The binder covers a hydrophobic patch on the strands of the molybdopterin synthase sulfur carrier subunit from an unclassified Phenylobacterium, along with nearby loops and the C-terminal tail.

Target sequence: MTTTACAPPRPAGLPSAALHVLFFGKVADQFGRSLHLVIPPQGCPLSAVKSALADLVDGGAQALSASGVRAAVAQELVLDDTAWVRPGQEVAFFSAFSGG

Starting antibody Fv: VH: EVQLQQSGPELVQPGASVKISCKTSGYAIDEHATHWVKQSHGKSLEWIGGILDRIKLISYKQSFKDKATLTVDKSSSTAYMELNSLTSEDSAVYYCATESLAYWGQGTLVTVSA VL: DILLTQSPAILSVSPGERVSFSCRASQSVKDELHWFQQRINGSPRLLIEYATTLESGIPSRFSGSGSGTDFTLTINSVESEDIADYYCQQSYQVPYTFGSGTKLEIK

Backbone model:
Amino acid sequence: MTTTACAPPRPAGLPSAALHVLFFGKVADQFGRSLHLVIPPQGCPLSAVKSALADLVDGGAQALSASGVRAAVAQELVLDDTAWVRPGQEVAFFSAFSGG
Amino acid sequence: EVQLQQSGPELVQPGASVKISCKTSGYAIDEHATHWVKQSHGKSLEWIGGILDRIKLISYKQSFKDKATLTVDKSSSTAYMELNSLTSEDSAVYYCATESLAYWGQGTLVTVSA
Amino acid sequence: DILLTQSPAILSVSPGERVSFSCRASQSVKDELHWFQQRINGSPRLLIEYATTLESGIPSRFSGSGSGTDFTLTINSVESEDIADYYCQQSYQVPYTFGSGTKLEIK
Repeated sequence: MTTTACAPPRPAGLPSAALHVLFFGKVADQFGRSLHLVIPPQGCPLSAVKSALADLVDGGAQALSASGVRAAVAQELVLDDTAWVRPGQEVAFFSAFSGG
Repeated sequence: EVQLQQSGPELVQPGASVKISCKTSGYAIDEHATHWVKQSHGKSLEWIGGILDRIKLISYKQSFKDKATLTVDKSSSTAYMELNSLTSEDSAVYYCATESLAYWGQGTLVTVSA
Repeated sequence: DILLTQSPAILSVSPGERVSFSCRASQSVKDELHWFQQRINGSPRLLIEYATTLESGIPSRFSGSGSGTDFTLTINSVESEDIADYYCQQSYQVPYTFGSGTKLEIK
């Protein structure tokens, strides 16, 4: 699996290889407060997570790329989208300064 | 409405510790970052650090990593900053603020006796 | 750390005049530059976020411009209530930093 390794949860329930994704501030207006993604057991890069999220809602890509939006993986700020994400971790998207 | 209310002024001796509280209302404290800022007399504002408690993300300016400890108590909707090993250089007004820095507490004056 | 240099340190103007505050960053902060007012004995008050966006409740005589390294806060027609210190602050990179401030005096 290369570019489509991450996927939204299946309607029937939470898969065993799920990633918990949290949204704070203005990003949450687009995505709600949280969701789960199905990811490969070996993990995937954050860029794949962001691509999967962008496909879920209108304006998702714009919300995730907006100025000031930051990500954390497993309680650590990430420097870029190559950060590796594994099942059982939390990924958070938040903004230090979001407009009203 | 969003409000941040800080604990009152502190007069302390060198070497002591102080714990400043920042009681919040109008939002879920663990769902939003809380920032702490120092302002020494006659000087500019200095960011100390921030805490987003829901994901246990705590970030400090390097010079404060061994000086300050940030925590949140969700049940009382209160953020805390503890400053240890106080010296006269720590005498300042300390503010808490929301993640957007749009709302600030009233400030807490800490005076370390010479 | 990103250094924010504010100039001048003091601006002294007459009521009704247009005044501009300069903030220069030691490296690009893109649009993640914010402006604050602090009146004597008061807490900082957010005026402008993301270089140009006026915060809710701030009078329209305040505006911000710039991007990258050069930023300007402008008061269109200064009023006596605008007597305060003004700070820029960047959120592009941790640690977040503030400028040294510009004091506005009214003649």

Numbering is sequential along each chain; binder residues are marked VH or VL, and unmarked residues are the target's. At the start, CDR-H2 lies across Phe24 and Phe94, both antibody chains gather around Phe97, and VL makes polar contacts with Ser67 and Arg70. All structures and effects on binding here are computed estimates, untested by experiment.

The first trial combines VH Ile55 to Val, VH Glu99 to Thr, VL His34 to Met and VL Ser91 to Trp. This binder is predicted to stick far worse than the parent, the starting design. VH Ile55 ordinarily rests on Phe24 and Ala92, and both VL residues touch Phe97. The variant has no reliable pose, and no single mutation can be blamed.

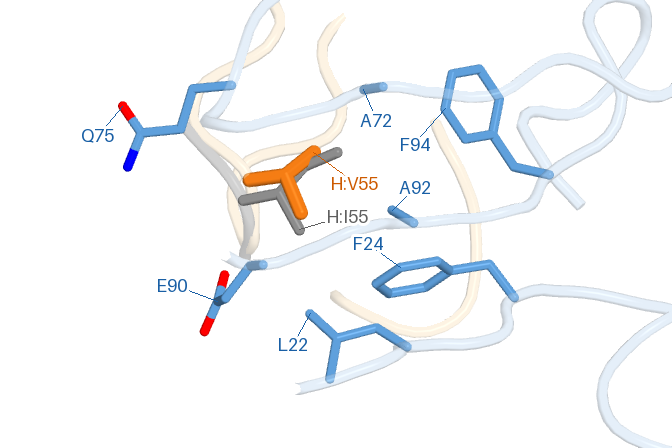
VH Ile55 to Val near Phe24, Ala92 and Phe94, with the old side chain gray, the new one orange and target residues blue. Throughout, dashed lines are the polar contacts of just the one model drawn; the text follows the consensus of the predictions, so the two can differ.

With VH Leu52 to Phe, in CDR-H2, the binder is predicted to outperform the parent. Both side chains contact Phe24 and Phe94, but a ring probably fits this aromatic pair more fully. Although VL Gln89 loses contact with Phe97, the variant becomes the parent.

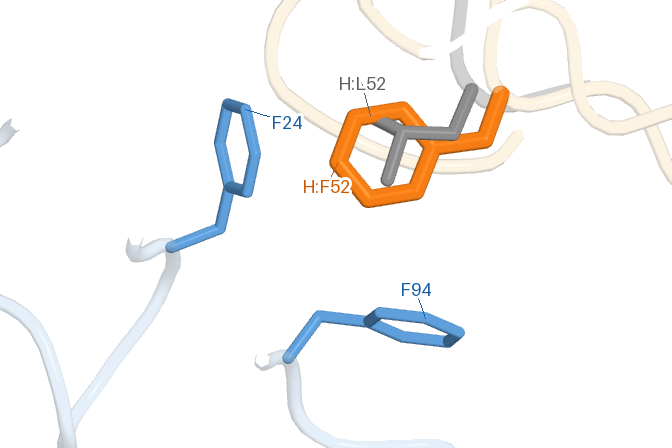
VH Leu52 to Phe beside Phe24 and Phe94.

Four VH mutations, Asp30 to Glu, Ala33 to Ile, Glu99 to Met and Ser100 to Gly, together give a predicted gain in affinity. VH Ile33 reaches Phe94, which alanine does not, while VH position 30 stays free of lasting contact. VH Met99 only grazes the tail, as glutamate does, and VH Gly100 gives up serine's packing and hydrogen bond with Ser98. The added hydrophobic contact may help, but its contribution is not isolated. All four are carried forward.

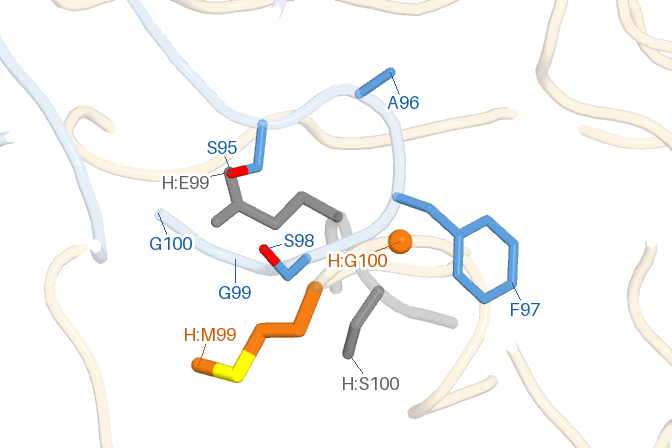
VH Ser100 to Gly and VH Glu99 to Met along the target's tail, Ser95 through Gly100.

Combining VH Arg54 to Asn, VH Leu57 to Phe, VL Glu32 to Tyr and VL Tyr96 to Arg is predicted to weaken binding greatly. In the parent these residues respectively touch Phe24, lie against Glu76, Leu77 and Phe94, form a salt bridge with Arg70, and hydrogen-bond to the Ala96 backbone. No dependable pose emerges to show which loss matters.

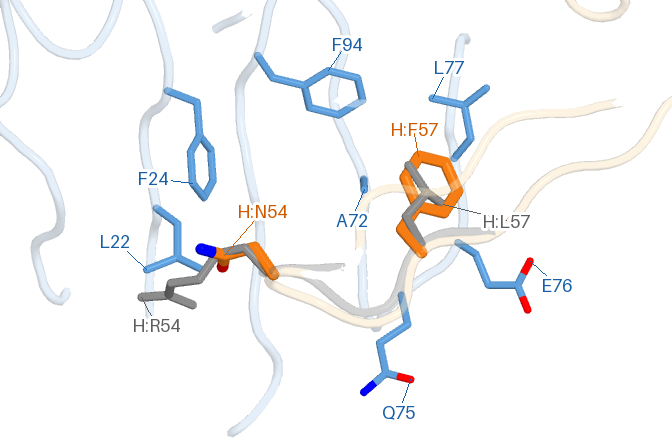
VH Leu57 to Phe and VH Arg54 to Asn, overlaid on the parent's pose near Phe24, Leu77 and Phe94.

The binder bearing VH Leu101 to Phe, in CDR-H3, is expected to stick about as well as the parent. Either hydrophobic side chain meets Phe97, and VL Tyr50 loses its contact with Gly68. The ring offers no evident advantage, so leucine stays.

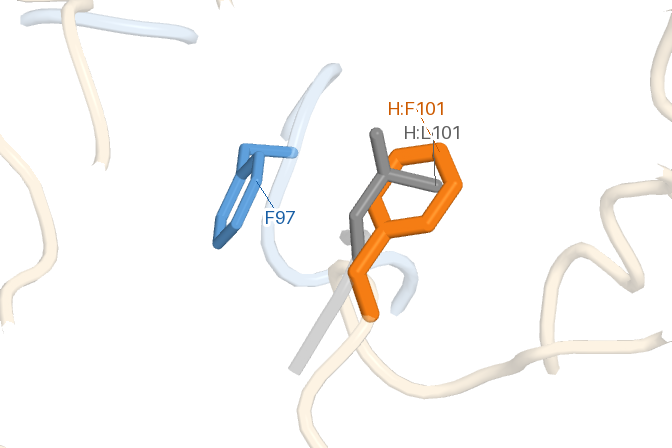
VH Leu101 to Phe next to Phe97.

A variant carrying VH Ile55 to Tyr, VH Leu57 to Met, VL Asp31 to Ser and VL Tyr96 to Trp falls far short of the parent in predicted binding. The mutations replace two aliphatic residues on Phe94 and the hydrogen-bond partners of Ser67 and Ala96. Larger rings may crowd the interface, but without a trustworthy pose the cause remains open.

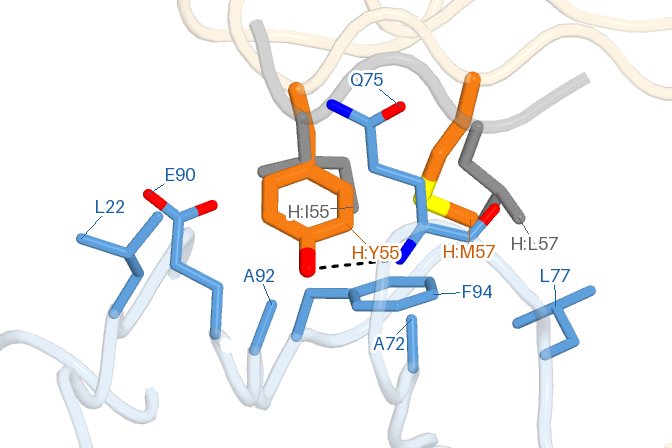
VH Ile55 to Tyr and VH Leu57 to Met near Leu77, Ala92 and Phe94.

VL Asp31 to Tyr, in CDR-L1, brings a computed loss in affinity. Aspartate hydrogen-bonds to Ser67, whereas tyrosine merely brushes it. A short polar side chain seems better matched to this loop.

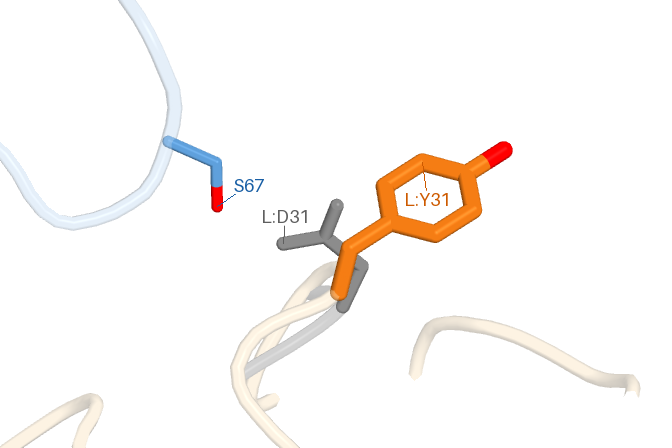
VL Asp31 to Tyr beside Ser67.

VL Tyr92 to Leu, in CDR-L3, is predicted to leave binding about unchanged. This position bonds to Arg70 through its own backbone, which leucine does equally, probably explaining the tolerance. VL Tyr96 loses its hydrogen bond to Ala96, and the parent is retained.

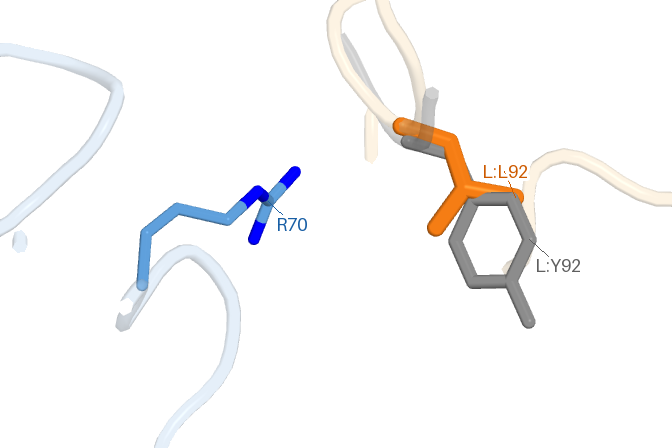
VL Tyr92 to Leu beside Arg70.

The binder bearing VL Tyr96 to Phe is predicted to stick better than the parent. Removing the hydroxyl trades a hydrogen bond to the Ala96 backbone for packing against that residue. The bond may not repay the cost of taking the hydroxyl out of water. This variant becomes the parent.

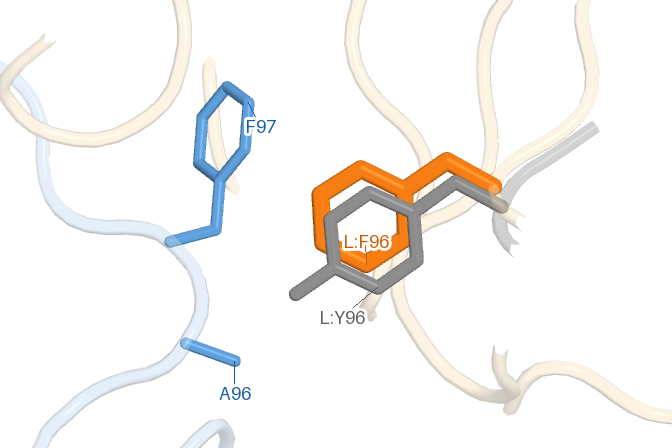
VL Tyr96 to Phe near Ala96 and Phe97.

With the framework mutation VL Glu49 to Pro, the binder is expected to underperform the parent. Glutamate hydrogen-bonds to the backbone of Gly99, while proline only rests against it. VL Glu55 gains a bond to the backbone of the target's Gly100, apparently too little to compensate.

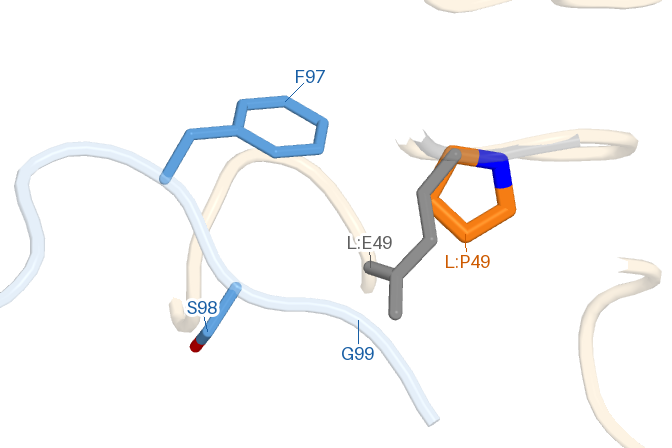
VL Glu49 to Pro near Phe97, Ser98 and Gly99.

VH Gly100 to Tyr produces a large predicted loss in affinity. In the current parent, this glycine makes a backbone-to-backbone hydrogen bond with Ser98. Tyrosine instead presses against Phe97 and Ser98, and its bulk probably keeps the two backbones apart.

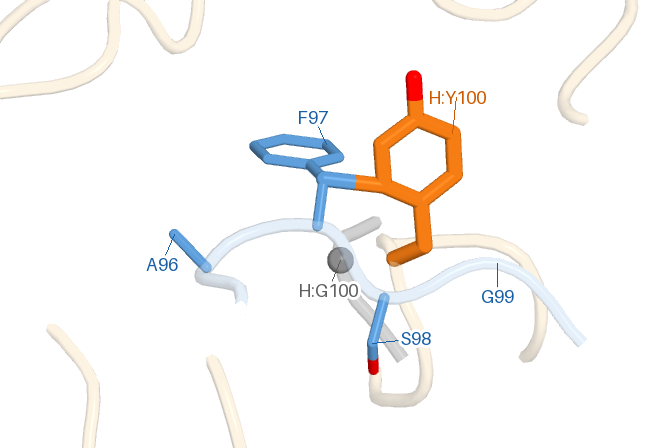
VH Gly100 to Tyr beside the tail from Ala96 to Gly99.

VL Phe96 to Leu is predicted to weaken binding. Phenylalanine lies against Ala96, but leucine keeps no consistent contact with the target. Hydrophobicity alone seems insufficient without the ring's reach.

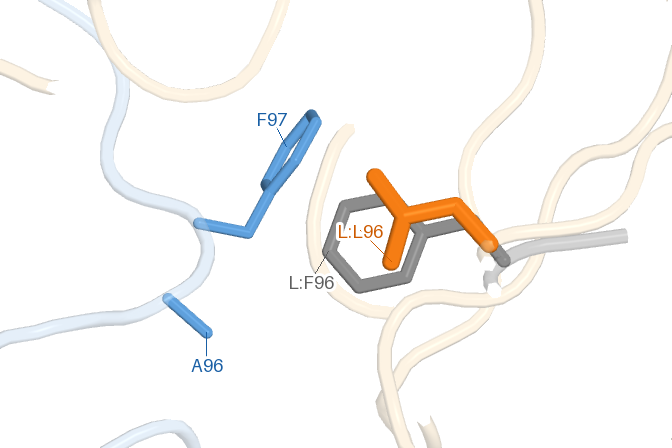
VL Phe96 to Leu near Ala96 and Phe97.

The binder bearing VH Leu101 to Arg is expected to stick worse than the parent. Arginine still contacts Phe97, whose backbone gains a hydrogen bond with VH Gly100 and loses one with VL Tyr50. Since leucine and phenylalanine fare alike here, a charge in these hydrophobic surroundings is a plausible cost.

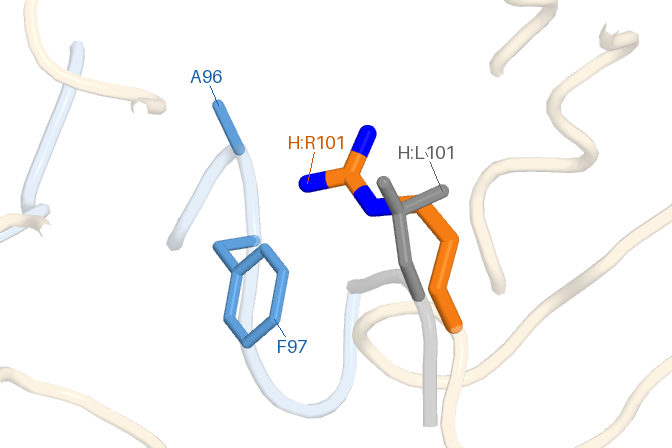
VH Leu101 to Arg near Ala96 and Phe97.

With VH Phe52 returned to Leu, the binder is predicted to underperform the parent. Leucine still touches Phe24 and Phe94, but VH Ile55 loses Phe94 while VH Leu57 picks up Ala72. The preference for phenylalanine thus holds in two different backgrounds.

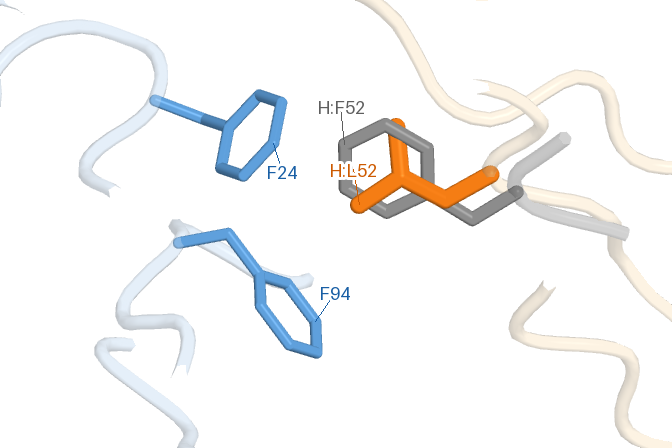
VH Phe52 to Leu beside Phe24 and Phe94.

VH Glu31 to Arg, in CDR-H1, gives essentially no change in computed affinity. A salt bridge with Arg33 gives way to like charges in close proximity. However, the new arginine packs against Phe24 and Arg33, and VH Arg54 gains a salt bridge with Glu90. These effects may cancel, and glutamate stays.

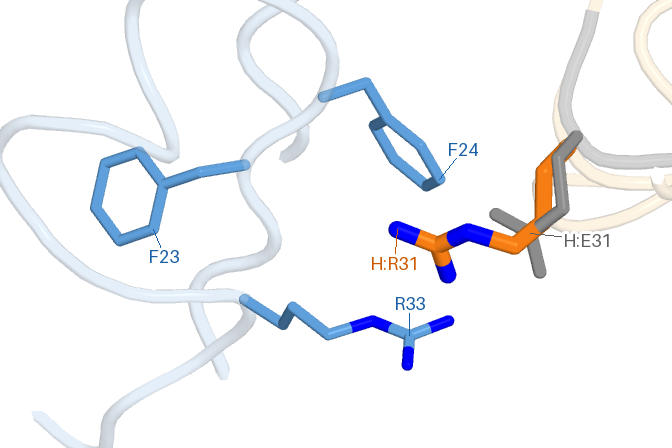
VH Glu31 to Arg near Phe23, Phe24 and Arg33.

VL Ser91 to Gly is predicted to weaken binding. Its backbone hydrogen bond to Arg70 survives, but both this position and VL Leu46 lose contact with Phe97. Even serine's small side chain appears to help enclose that ring.

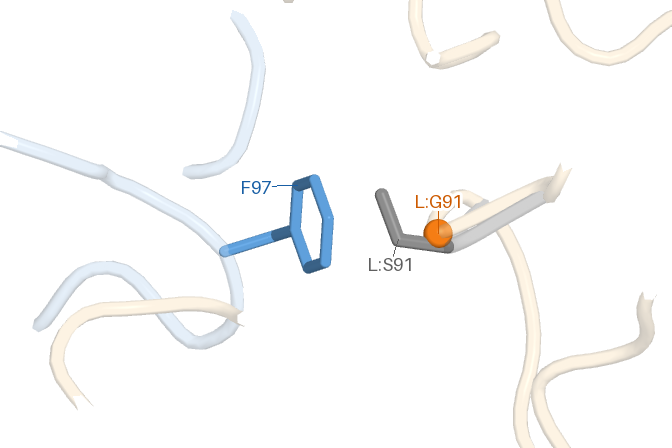
VL Ser91 to Gly next to Phe97.

The binder bearing VH Gly100 to Leu is predicted to stick far worse than the parent. Like tyrosine, leucine contacts Phe97 and Ser98 while forfeiting the backbone bond, and VL Phe36 also loses Phe97. Bulk, whether aromatic or aliphatic, seems to be the problem.

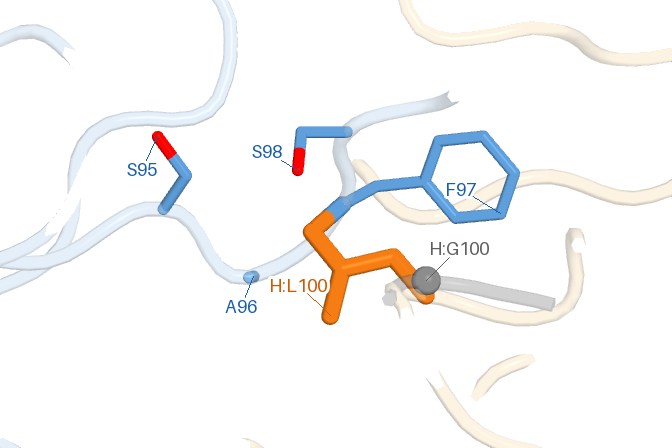
VH Gly100 to Leu beside the tail from Ser95 to Ser98.

The best design overall carries VH Asp30 to Glu, Ala33 to Ile, Leu52 to Phe, Glu99 to Met and Ser100 to Gly, plus VL Tyr96 to Phe. It is predicted to bind far better than the start, with a confidently modeled interface.

Final sequence: VH: EVQLQQSGPELVQPGASVKISCKTSGYAIEEHITHWVKQSHGKSLEWIGGIFDRIKLISYKQSFKDKATLTVDKSSSTAYMELNSLTSEDSAVYYCATMGLAYWGQGTLVTVSA VL: DILLTQSPAILSVSPGERVSFSCRASQSVKDELHWFQQRINGSPRLLIEYATTLESGIPSRFSGSGSGTDFTLTINSVESEDIADYYCQQSYQVPFTFGSGTKLEIK

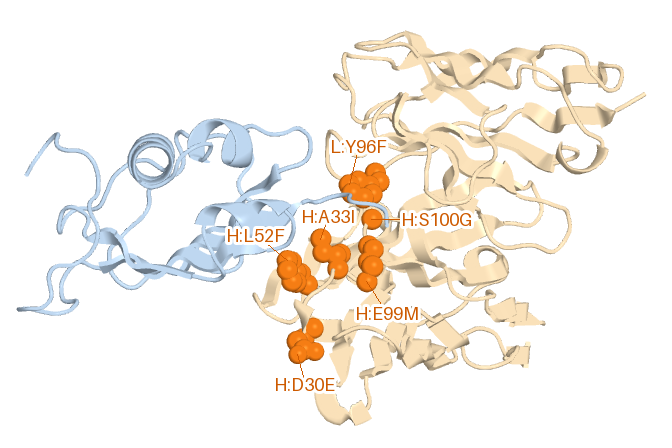
The final complex, with the target pale blue, the binder pale orange and side chains that differ from the start as orange spheres.

For this target, the predictions favor hydrophobic cover at two sites. On Phe24 and Phe94, they prefer phenylalanine to leucine at VH 52. VH Ile33, Ile55 and Leu57 also cover Phe94, though none is tested alone. Around Phe97, they favor leucine or phenylalanine at VH 101 and serine over glycine at VL 91, with phenylalanine at VL 96 reaching neighboring Ala96.

The loops and tail appear to want polar partners and room: VL Asp31 for Ser67, VL Glu49 for the Gly99 backbone, and VH Gly100 for a close approach to Ser98. The VL Glu32 salt bridge with Arg70 persists, but its individual worth is unknown. VH 31 and VL 92 tolerate the replacements tried. Above all, the predictions argue against bulk at VH 100, and also against arginine at VH 101, leucine at VL 96, and losing the hydrogen bonds at VL 31 and VL 49.